User: The target is a DUF177 domain-containing protein from Hansschlegelia, with this sequence: MSDLPLSRPLQVSDVPAEGLEFEILPSEEERKALAAFNEDVISIESFAAKLHVTPLGRNGLRARGRLEAATTRSCSVTLEPFNENVAEDIDVRFVPGASPDDLRDDAPEPLEGGEVDLGVIVGEFFTLGLDPYPRKPGVVFDPPSDEAPESPFAVLKALAKDGSQRDS

The starting design is an 82-residue minibinder: MSEEEYEKALRRLKRAFRDLMDVLKELRKEGRPGRKDYFEALRILVKEFKEVMPELVPKGLDDEFPERLKREARRMLRRLRV

Predicted structure:
């Protein structure tokens, strides 16, 4: 719970046959956590996800809708703040026993314990929906030189190992 | 040409994902991967996605490629949650 920036669990058994409207309006603290998750998101001014959730088959769900968020970004070139909107369409199917290895674009997600966490799903769509290289309108992108970055997983690898490898 | 650049970016993202999965497997042997480890993995995958995208933008990539990469990243995240 405390480790997730946004969590909204939903029991499959709580979804009526005609479906329901599931609205996610993150709190100020949840928006701060989502913004802190990304170094170039200064703040999230508004965030709303509206999902129509319907039963799918015997014990599954389909969540369809849209998220819209207004953010304050830091320009990758000038570092000046600017506003950027995130808008993502969501259409996800949850099916008990679905294979996580199904590579189809429309593959359903596995459903475990009769429950889905739509807050986690919405948080993922928001995070991946952010412009990966934010720039104020009119600013020309000028990428860094050819320096090779360190592996992005170096921190996680350090957590998996107790010692460090030195070649000094 | 554009398709070749997408495939290159996808290969980089897939390599990063494999490295992440290897680390998570080691943490599972120690009883470690919980919600904190998933959240950290998500953050790192997003960072790798961002680095792949800026390298492609100066070459005139269209909006379709960012959408395809986003779909692949969501697919990888689905596997991490399991």
């Amino acid at each position: 719970m405390s480790d997730l920036p946004l969590s909204r669990p939903l029991q499959v058994s709580d979804v009526p046959a005609e479906g329901l409207e599931f609205e996610i309006l993150p709190s100020e603290e949840e928006r701060k956590a989502l913004a802190a998750f990304n170094e170039d998101v200064i703040s999230i001014e508004s965030f709303a996800a509206k999902l129509h959730v319907t039963p799918l088959g015997r014990n599954g769900l389909r969540a369809r809708g849209r998220l819209e968020a207004a953010t304050t970004r830091s320009c990758s070139v000038t570092l000046e703040p600017f506003n950027e909107n995130v808008a993502e369409d969501i259409d996800v199917r949850f099916v008990p026993g679905a294979s996580p290895d199904d590579l189809r674009d429309d593959a359903p997600e596995p459903l475990e314990g009769g429950e889905v966490d739509l807050g986690v799903i919405v948080g993922e769509f928001f995070t991946l929906g952010l412009d990966p290289y934010p720039r104020k309108p009119g600013v020309v992108f000028d990428p860094p030189s050819d320096e090779a970055p360190e592996s992005p997983f170096a921190v996680l690898k350090a957590l998996a190992k107790d010692g460090s490898q030195r070649d000094s | 040409m554009s398709e070749e650049e997408y495939e290159k970016a996808l290969r980089r993202l897939k390599r990063a994902f494999r490295d992440l999965m290897d680390v998570l497997k080691e943490l599972r042997k120690e009883g470690r991967p919980g919600r904190k480890d998933y959240f950290e993995a998500l953050r790192i995958l997003v960072k790798e996605f961002k680095e792949v995208m800026p390298e492609l933008v100066p070459k005139g990539l269209d909006d379709e490629f960012p959408e395809r990469l986003k779909r692949e990243a969501r697919r990888m995240l689905r596997r991490l949650r399991v």

How does it sit on the target?

Reply: The binder is helical, and at this stage it has no reliable placement on the target. Every structure and outcome here is a model's prediction, not an experimental result. Each trial is compared with the incumbent, meaning the best design so far.

User: Would E72I, in the binder's third helix, help or hurt the predicted interaction?

Reply: Hurt. It exchanges a negative charge for a branched hydrophobic side chain. Neither version settles into a dependable pose, so contacts cannot explain the decline.

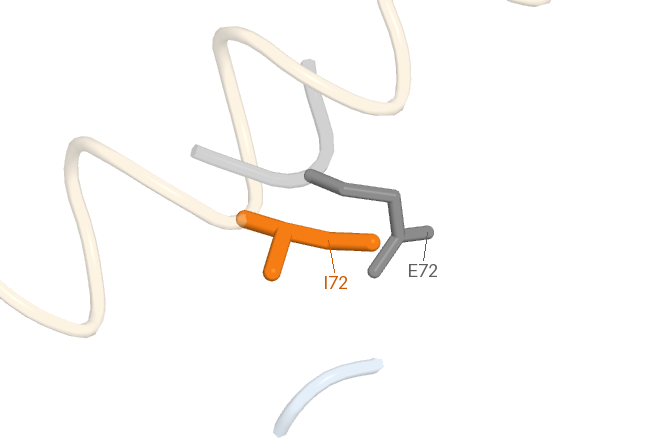
Binder substitution E72I, with no target residue near enough to draw; close-ups show the old side chain in gray, the new one in orange and target residues in blue. These views use one predicted model apiece and draw its polar contacts as dashes; the text goes by what most predictions agree on, which may be fewer bonds.

User: Good or bad for binding: K50N, in the second helix?

Reply: Bad, by prediction. A long, positive lysine becomes a short, neutral amide. Placement is uncertain before and after, so no particular lost contact can be blamed.

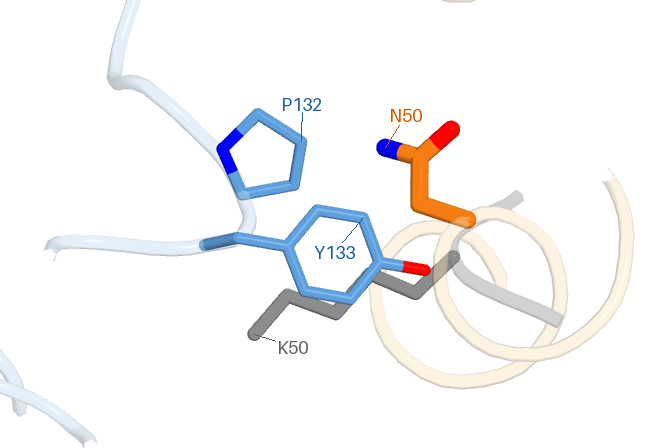
K50N near target P132 and Y133, with the old binder laid onto the new pose.

User: Sort E48D, also in the second helix, into one of three bins: stronger binder, weaker binder or no change.

Reply: A weaker binder, as modelled. Aspartate keeps the charge but is shorter and generally less comfortable in a helix. That may matter, though there is no trustworthy pose to check it against.

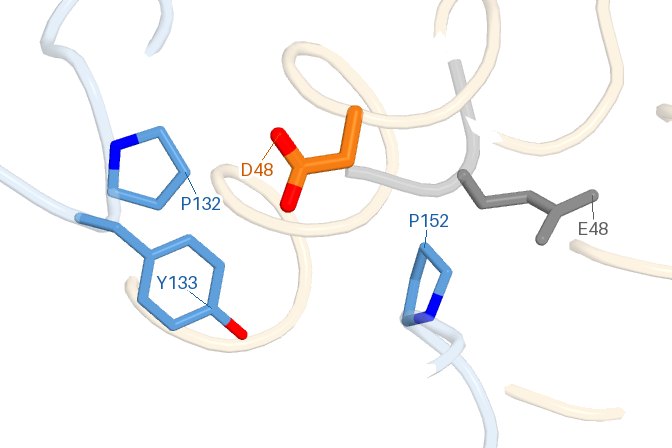
E48D near target P132, Y133 and P152, with the old binder superimposed on the new pose.

User: Would E51Q, a turn further along, help or hurt?

Reply: Neither, really: predicted binding is about the same. The glutamate has no dependable contacts, and the neutral glutamine only grazes target P149. The starting design remains the incumbent.

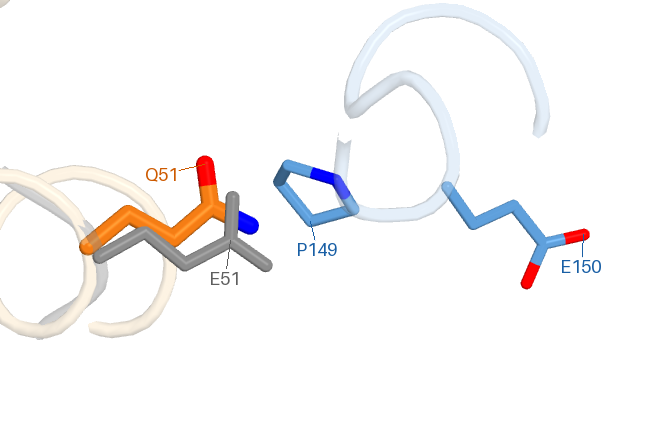
E51Q beside target P149 and E150.

User: Is R74W, in the third helix, good or bad for binding?

Reply: It is predicted to be bad. A flexible, positive side chain gives way to a bulky aromatic one. With neither design reliably docked, the cause stays open.

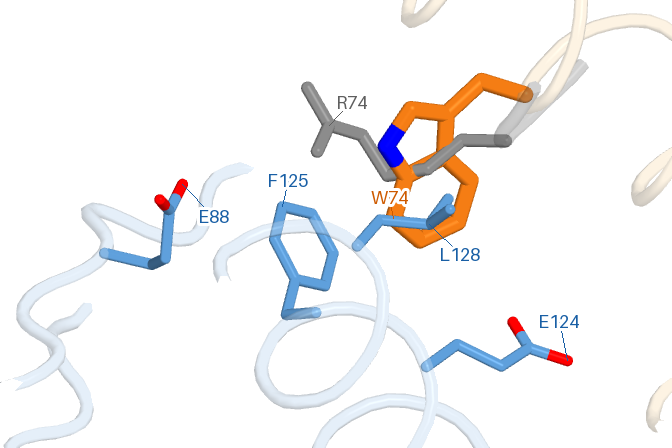
R74W with target E88, E124, F125 and L128.

User: Where does the neighboring R75K belong: stronger, weaker or unchanged?

Reply: Stronger in the prediction, and it becomes the incumbent. The previously uncertain binder now takes a defined pose. Its K75 hydrogen-bonds to the backbone of target L103, rests against L103 and D105, and forms a salt bridge with D105. Arginine is positive too, so lysine's advantage may lie in how its smaller tip fits this acidic target loop.

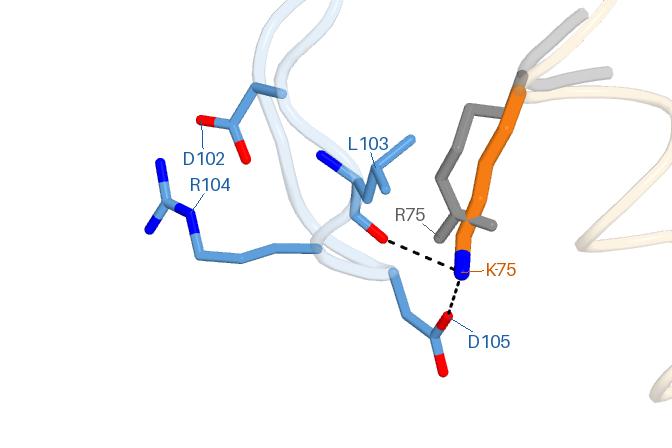
R75K beside target D102, L103, R104 and D105.

User: Would R78N, a turn along the same helix, help or hurt?

Reply: It hurts predicted binding badly. In the incumbent, R78 hydrogen-bonds to the backbone of target D102 and lies against target E109 and P110. With asparagine, the pose becomes unreliable. The short amide probably cannot span those parts of the loop, and it brings no positive charge to an acidic neighborhood.

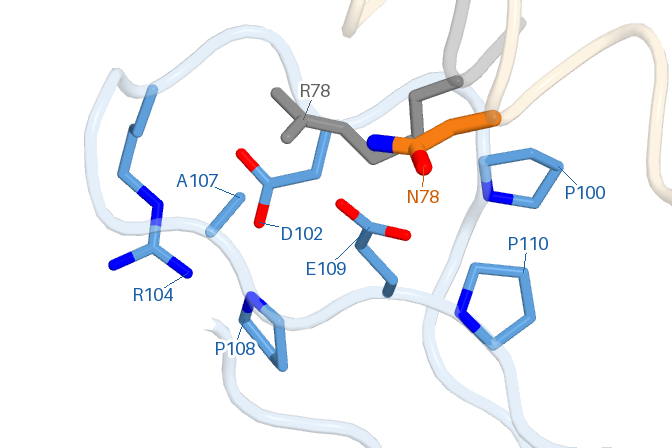
R78N among target residues including D102, R104, E109 and P110.

User: Good or bad for binding: P58A, in the second helix?

Reply: Good, as computed, and it is carried forward with K75. Neither residue at position 58 holds a steady target contact here. Elsewhere, binder L42 replaces V46 against target T127, binder K70 loses its salt bridge to target E88, and binder A73 leaves target L128. Those changes do not clearly explain the gain. Alanine may simply suit the helix better, since proline lacks a backbone hydrogen-bond donor.

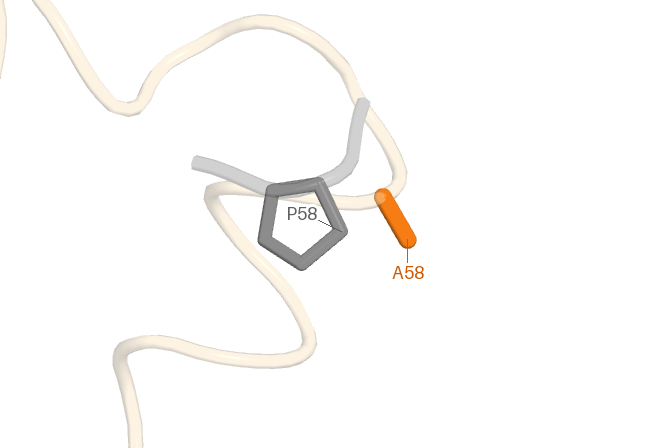
P58A, with the old binder laid onto the new pose and no target residue within drawing range.

User: Which bin takes V82E, at the binder's C-terminal tip: stronger, weaker or no change?

Reply: No real change is predicted, so valine stays. Both side chains lean on target P110, and the added charge finds no salt bridge. This contact apparently does not require a hydrophobic residue.

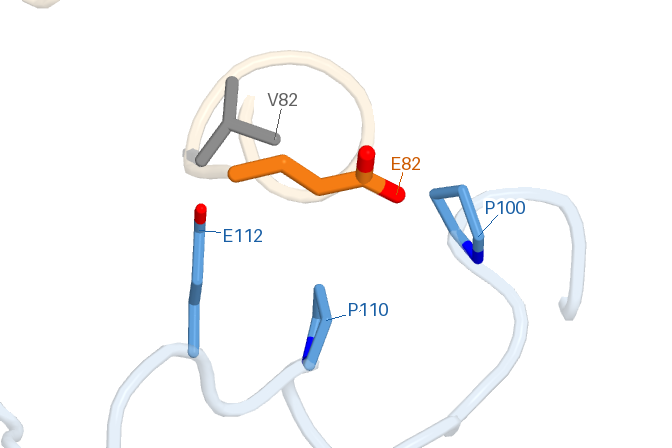
V82E near target P100, P110 and E112, with the old binder overlaid on the new pose.

User: Would R81V, at the end of the third helix, help or hurt?

Reply: It helps the modelled interaction and joins the incumbent. The arginine forms salt bridges with target E109 and E124 and touches I121, whereas valine sits against target P110. The contacts alone do not show why this trade pays, but it is a reminder that removing salt bridges need not make a design worse.

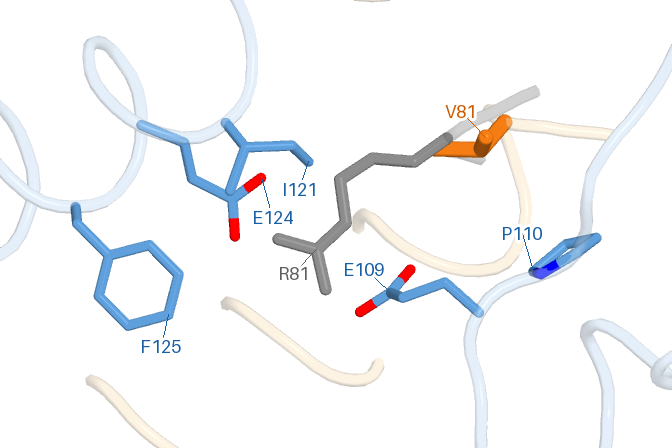
R81V with target E109, P110, I121, E124 and F125.

User: Is L24V, in the first helix, good or bad for binding?

Reply: Bad, according to the prediction. Neither side chain has a lasting contact with the target, and the decline comes despite a new salt bridge from binder R71 to target D105. Valine is smaller and less suited to helices, so the cost may lie in the binder's own fold.

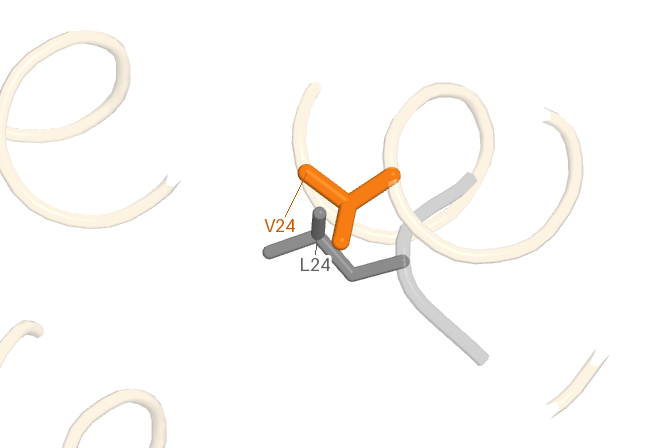
L24V, with no target residue close enough to appear.

User: Sort R35K, Y38F and M53T, made together in the second helix: stronger, weaker or no change?

Reply: Much weaker, as predicted. In the incumbent, R35 touches target L4 and forms salt bridges with E115 and D117. Binder Y38 lies against target V120 and E124, hydrogen-bonding to the latter, and binder M53 meets target P132 and Y133. The substitutions shorten the positive side chain, remove the tyrosine hydroxyl and replace a long hydrophobic side chain with a small polar one. No dependable pose remains, and the blame cannot be divided among them.

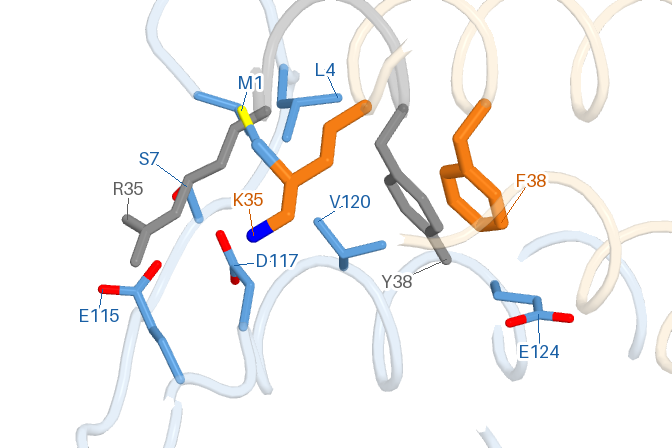
R35K and Y38F with target residues including L4, E115, D117, V120 and E124.

User: Would K50N help or hurt on the present incumbent?

Reply: It hurts again, this time with a large predicted loss. Binder K50 now forms a salt bridge with target D40 and rests on P132, while the asparagine version cannot be placed with confidence. Lysine's charge and reach both seem useful here, which also fits the earlier trial.

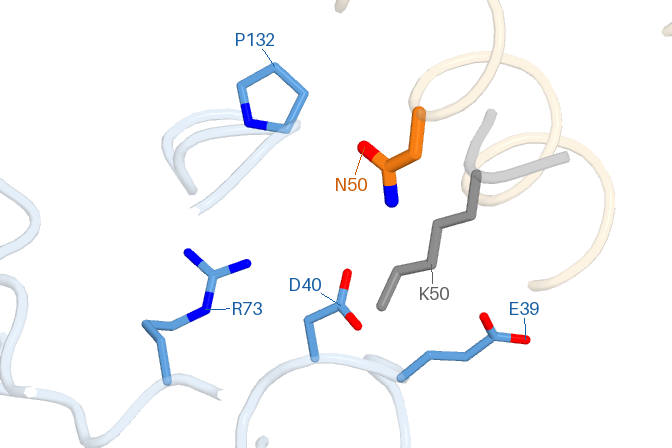
K50N with target E39, D40, R73 and P132.

User: Good or bad for binding: Y38K and P54L in the second helix, together with V81R in the third?

Reply: Good, in the prediction, and all three are carried forward. Binder K38 gives up the tyrosine's contacts with target V120 and E124 and makes no steady ones of its own. Binder L54 keeps proline's contact with target Y133 and adds P132 and P144, a ring-rich surface that should suit leucine. The restored R81 trades target P110 for V120 and salt bridges with E109 and E124.

The pose also shifts. Binder V46 gains target F37 and T127, and binder K50 hydrogen-bonds to target N38. Binder R35 loses target L4 and D117, and binder L42 loses F37. No single substitution can take the credit, and since valine beats arginine at 81 in the earlier trial, the reversal may not itself be a benefit.

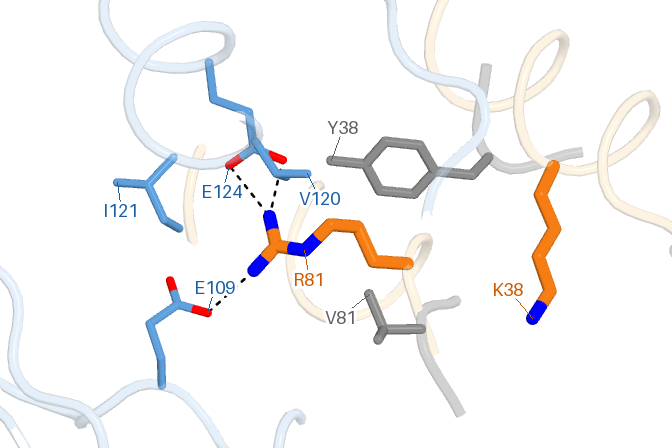
V81R and Y38K near target E109, V120, I121 and E124, with the old binder laid onto the new pose.

User: Stronger, weaker or no change for F39I, in the second helix?

Reply: Stronger, as modelled, making it the new incumbent. Phenylalanine touches target D3, L4 and F37, while isoleucine keeps only D3 and L4. Binder V46 also loses target F37. Lost contacts do not explain an improvement, though the smaller hydrophobic side chain may fit more easily beside the target's N-terminal segment.

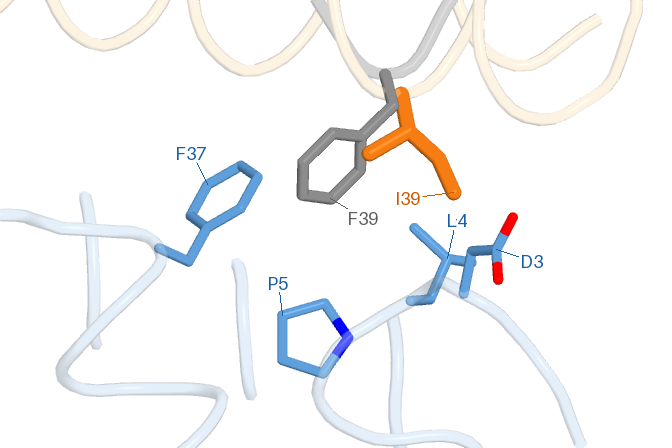
F39I beside target D3, L4, P5 and F37.

User: Would R35Y and K47H in the second helix, plus K75L in the third, help or hurt?

Reply: They hurt the computed interaction severely. In the incumbent, R35 touches target D3, K47 forms a salt bridge with target E39, and K75 holds target L103 and D105. Afterward the binder has no reliable placement. Each substitution removes a positive charge near a target acid, histidine being mostly neutral. That is a plausible shared cause, but none is tested alone.

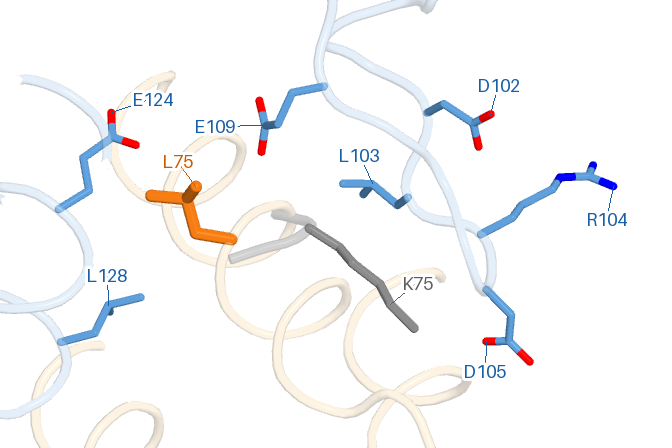
K75L with target residues including D102, L103, R104 and D105.

User: Good or bad for binding: R79K, in the third helix?

Reply: Very bad, by prediction, so arginine stays. Both residues lie against target P100 and D101 and form a salt bridge with D101, so the contacts leave the drop unexplained. The same exchange is favorable at binder position 75, which shows how much a conservative substitution depends on its site.

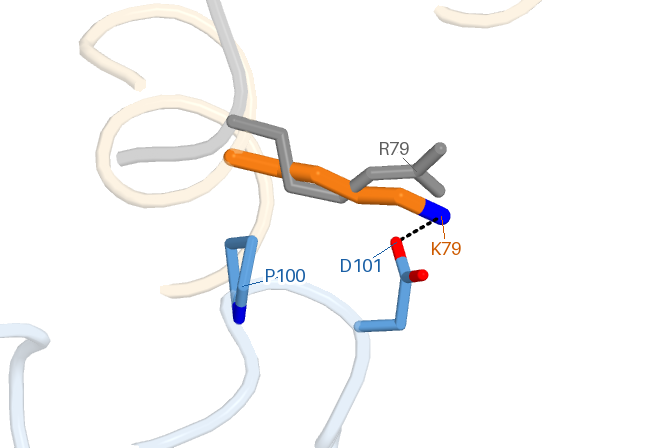
R79K beside target P100 and D101.

User: Which bin fits R43Q, in the second helix: stronger, weaker or no change?

Reply: Essentially no change in expected binding, and the incumbent stands. Arginine and glutamine both rest against target F37, suggesting that this contact depends more on the side chain's carbon stem than on its charge.

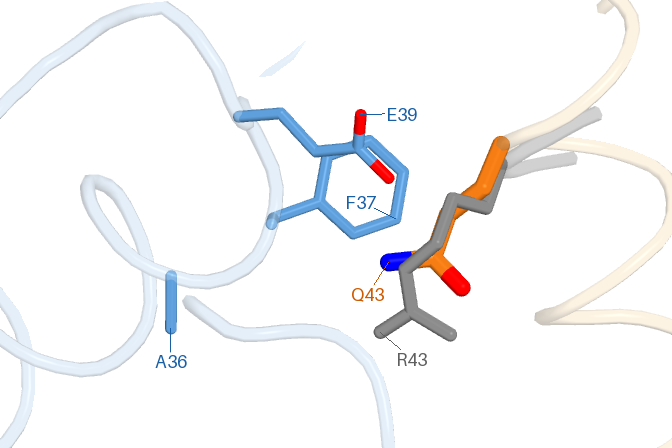
R43Q with target A36, F37 and E39.

User: Which design is best overall?

Reply: The one carrying Y38K, F39I, P54L, P58A and R75K, with position 81 back at its original arginine. It is predicted to bind far better than the start, and its interface is modelled with confidence.

Its sequence is: MSEEEYEKALRRLKRAFRDLMDVLKELRKEGRPGRKDKIEALRILVKEFKEVMLELVAKGLDDEFPERLKREARKMLRRLRV

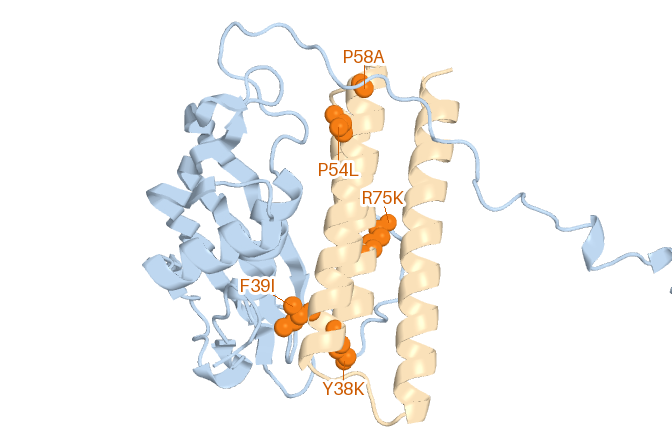
The whole final complex, with the target in pale blue, the binder in pale orange and side chains that differ from the start as orange spheres.

User: What does this target want from a binder?

Reply: The predictions favor long, positive side chains facing its acidic loops. On the binder's third helix, K75 engages target L103 and D105, R78 reaches the backbone of target D102, and R79 pairs with target D101. Identity matters as well as charge, with lysine preferred at 75 and arginine at 79. Binder K70, R71, R74 and R81 extend the salt bridges across target E88, D105, E109 and E124. On the second helix, binder K47 pairs with target E39, and K50 with target N38 and D40.

Hydrophobic side chains fill out the modelled interface. Binder F49, A73 and L77 gather around target L128, while M53, L54, V57 and A58 meet target P132, Y133, F141 and P143, respectively. Most of these are not tested individually, but single substitutions favor alanine over proline at 58, and isoleucine over phenylalanine at 39, beside target D3 and L4. Binder position 43 tolerates glutamine, and 82 tolerates glutamate.

The predictions argue against short, neutral replacements at binder positions 50 and 78, removing several positive interface charges at once, and assuming that a mild-looking substitution is harmless, even one like L24V away from the interface.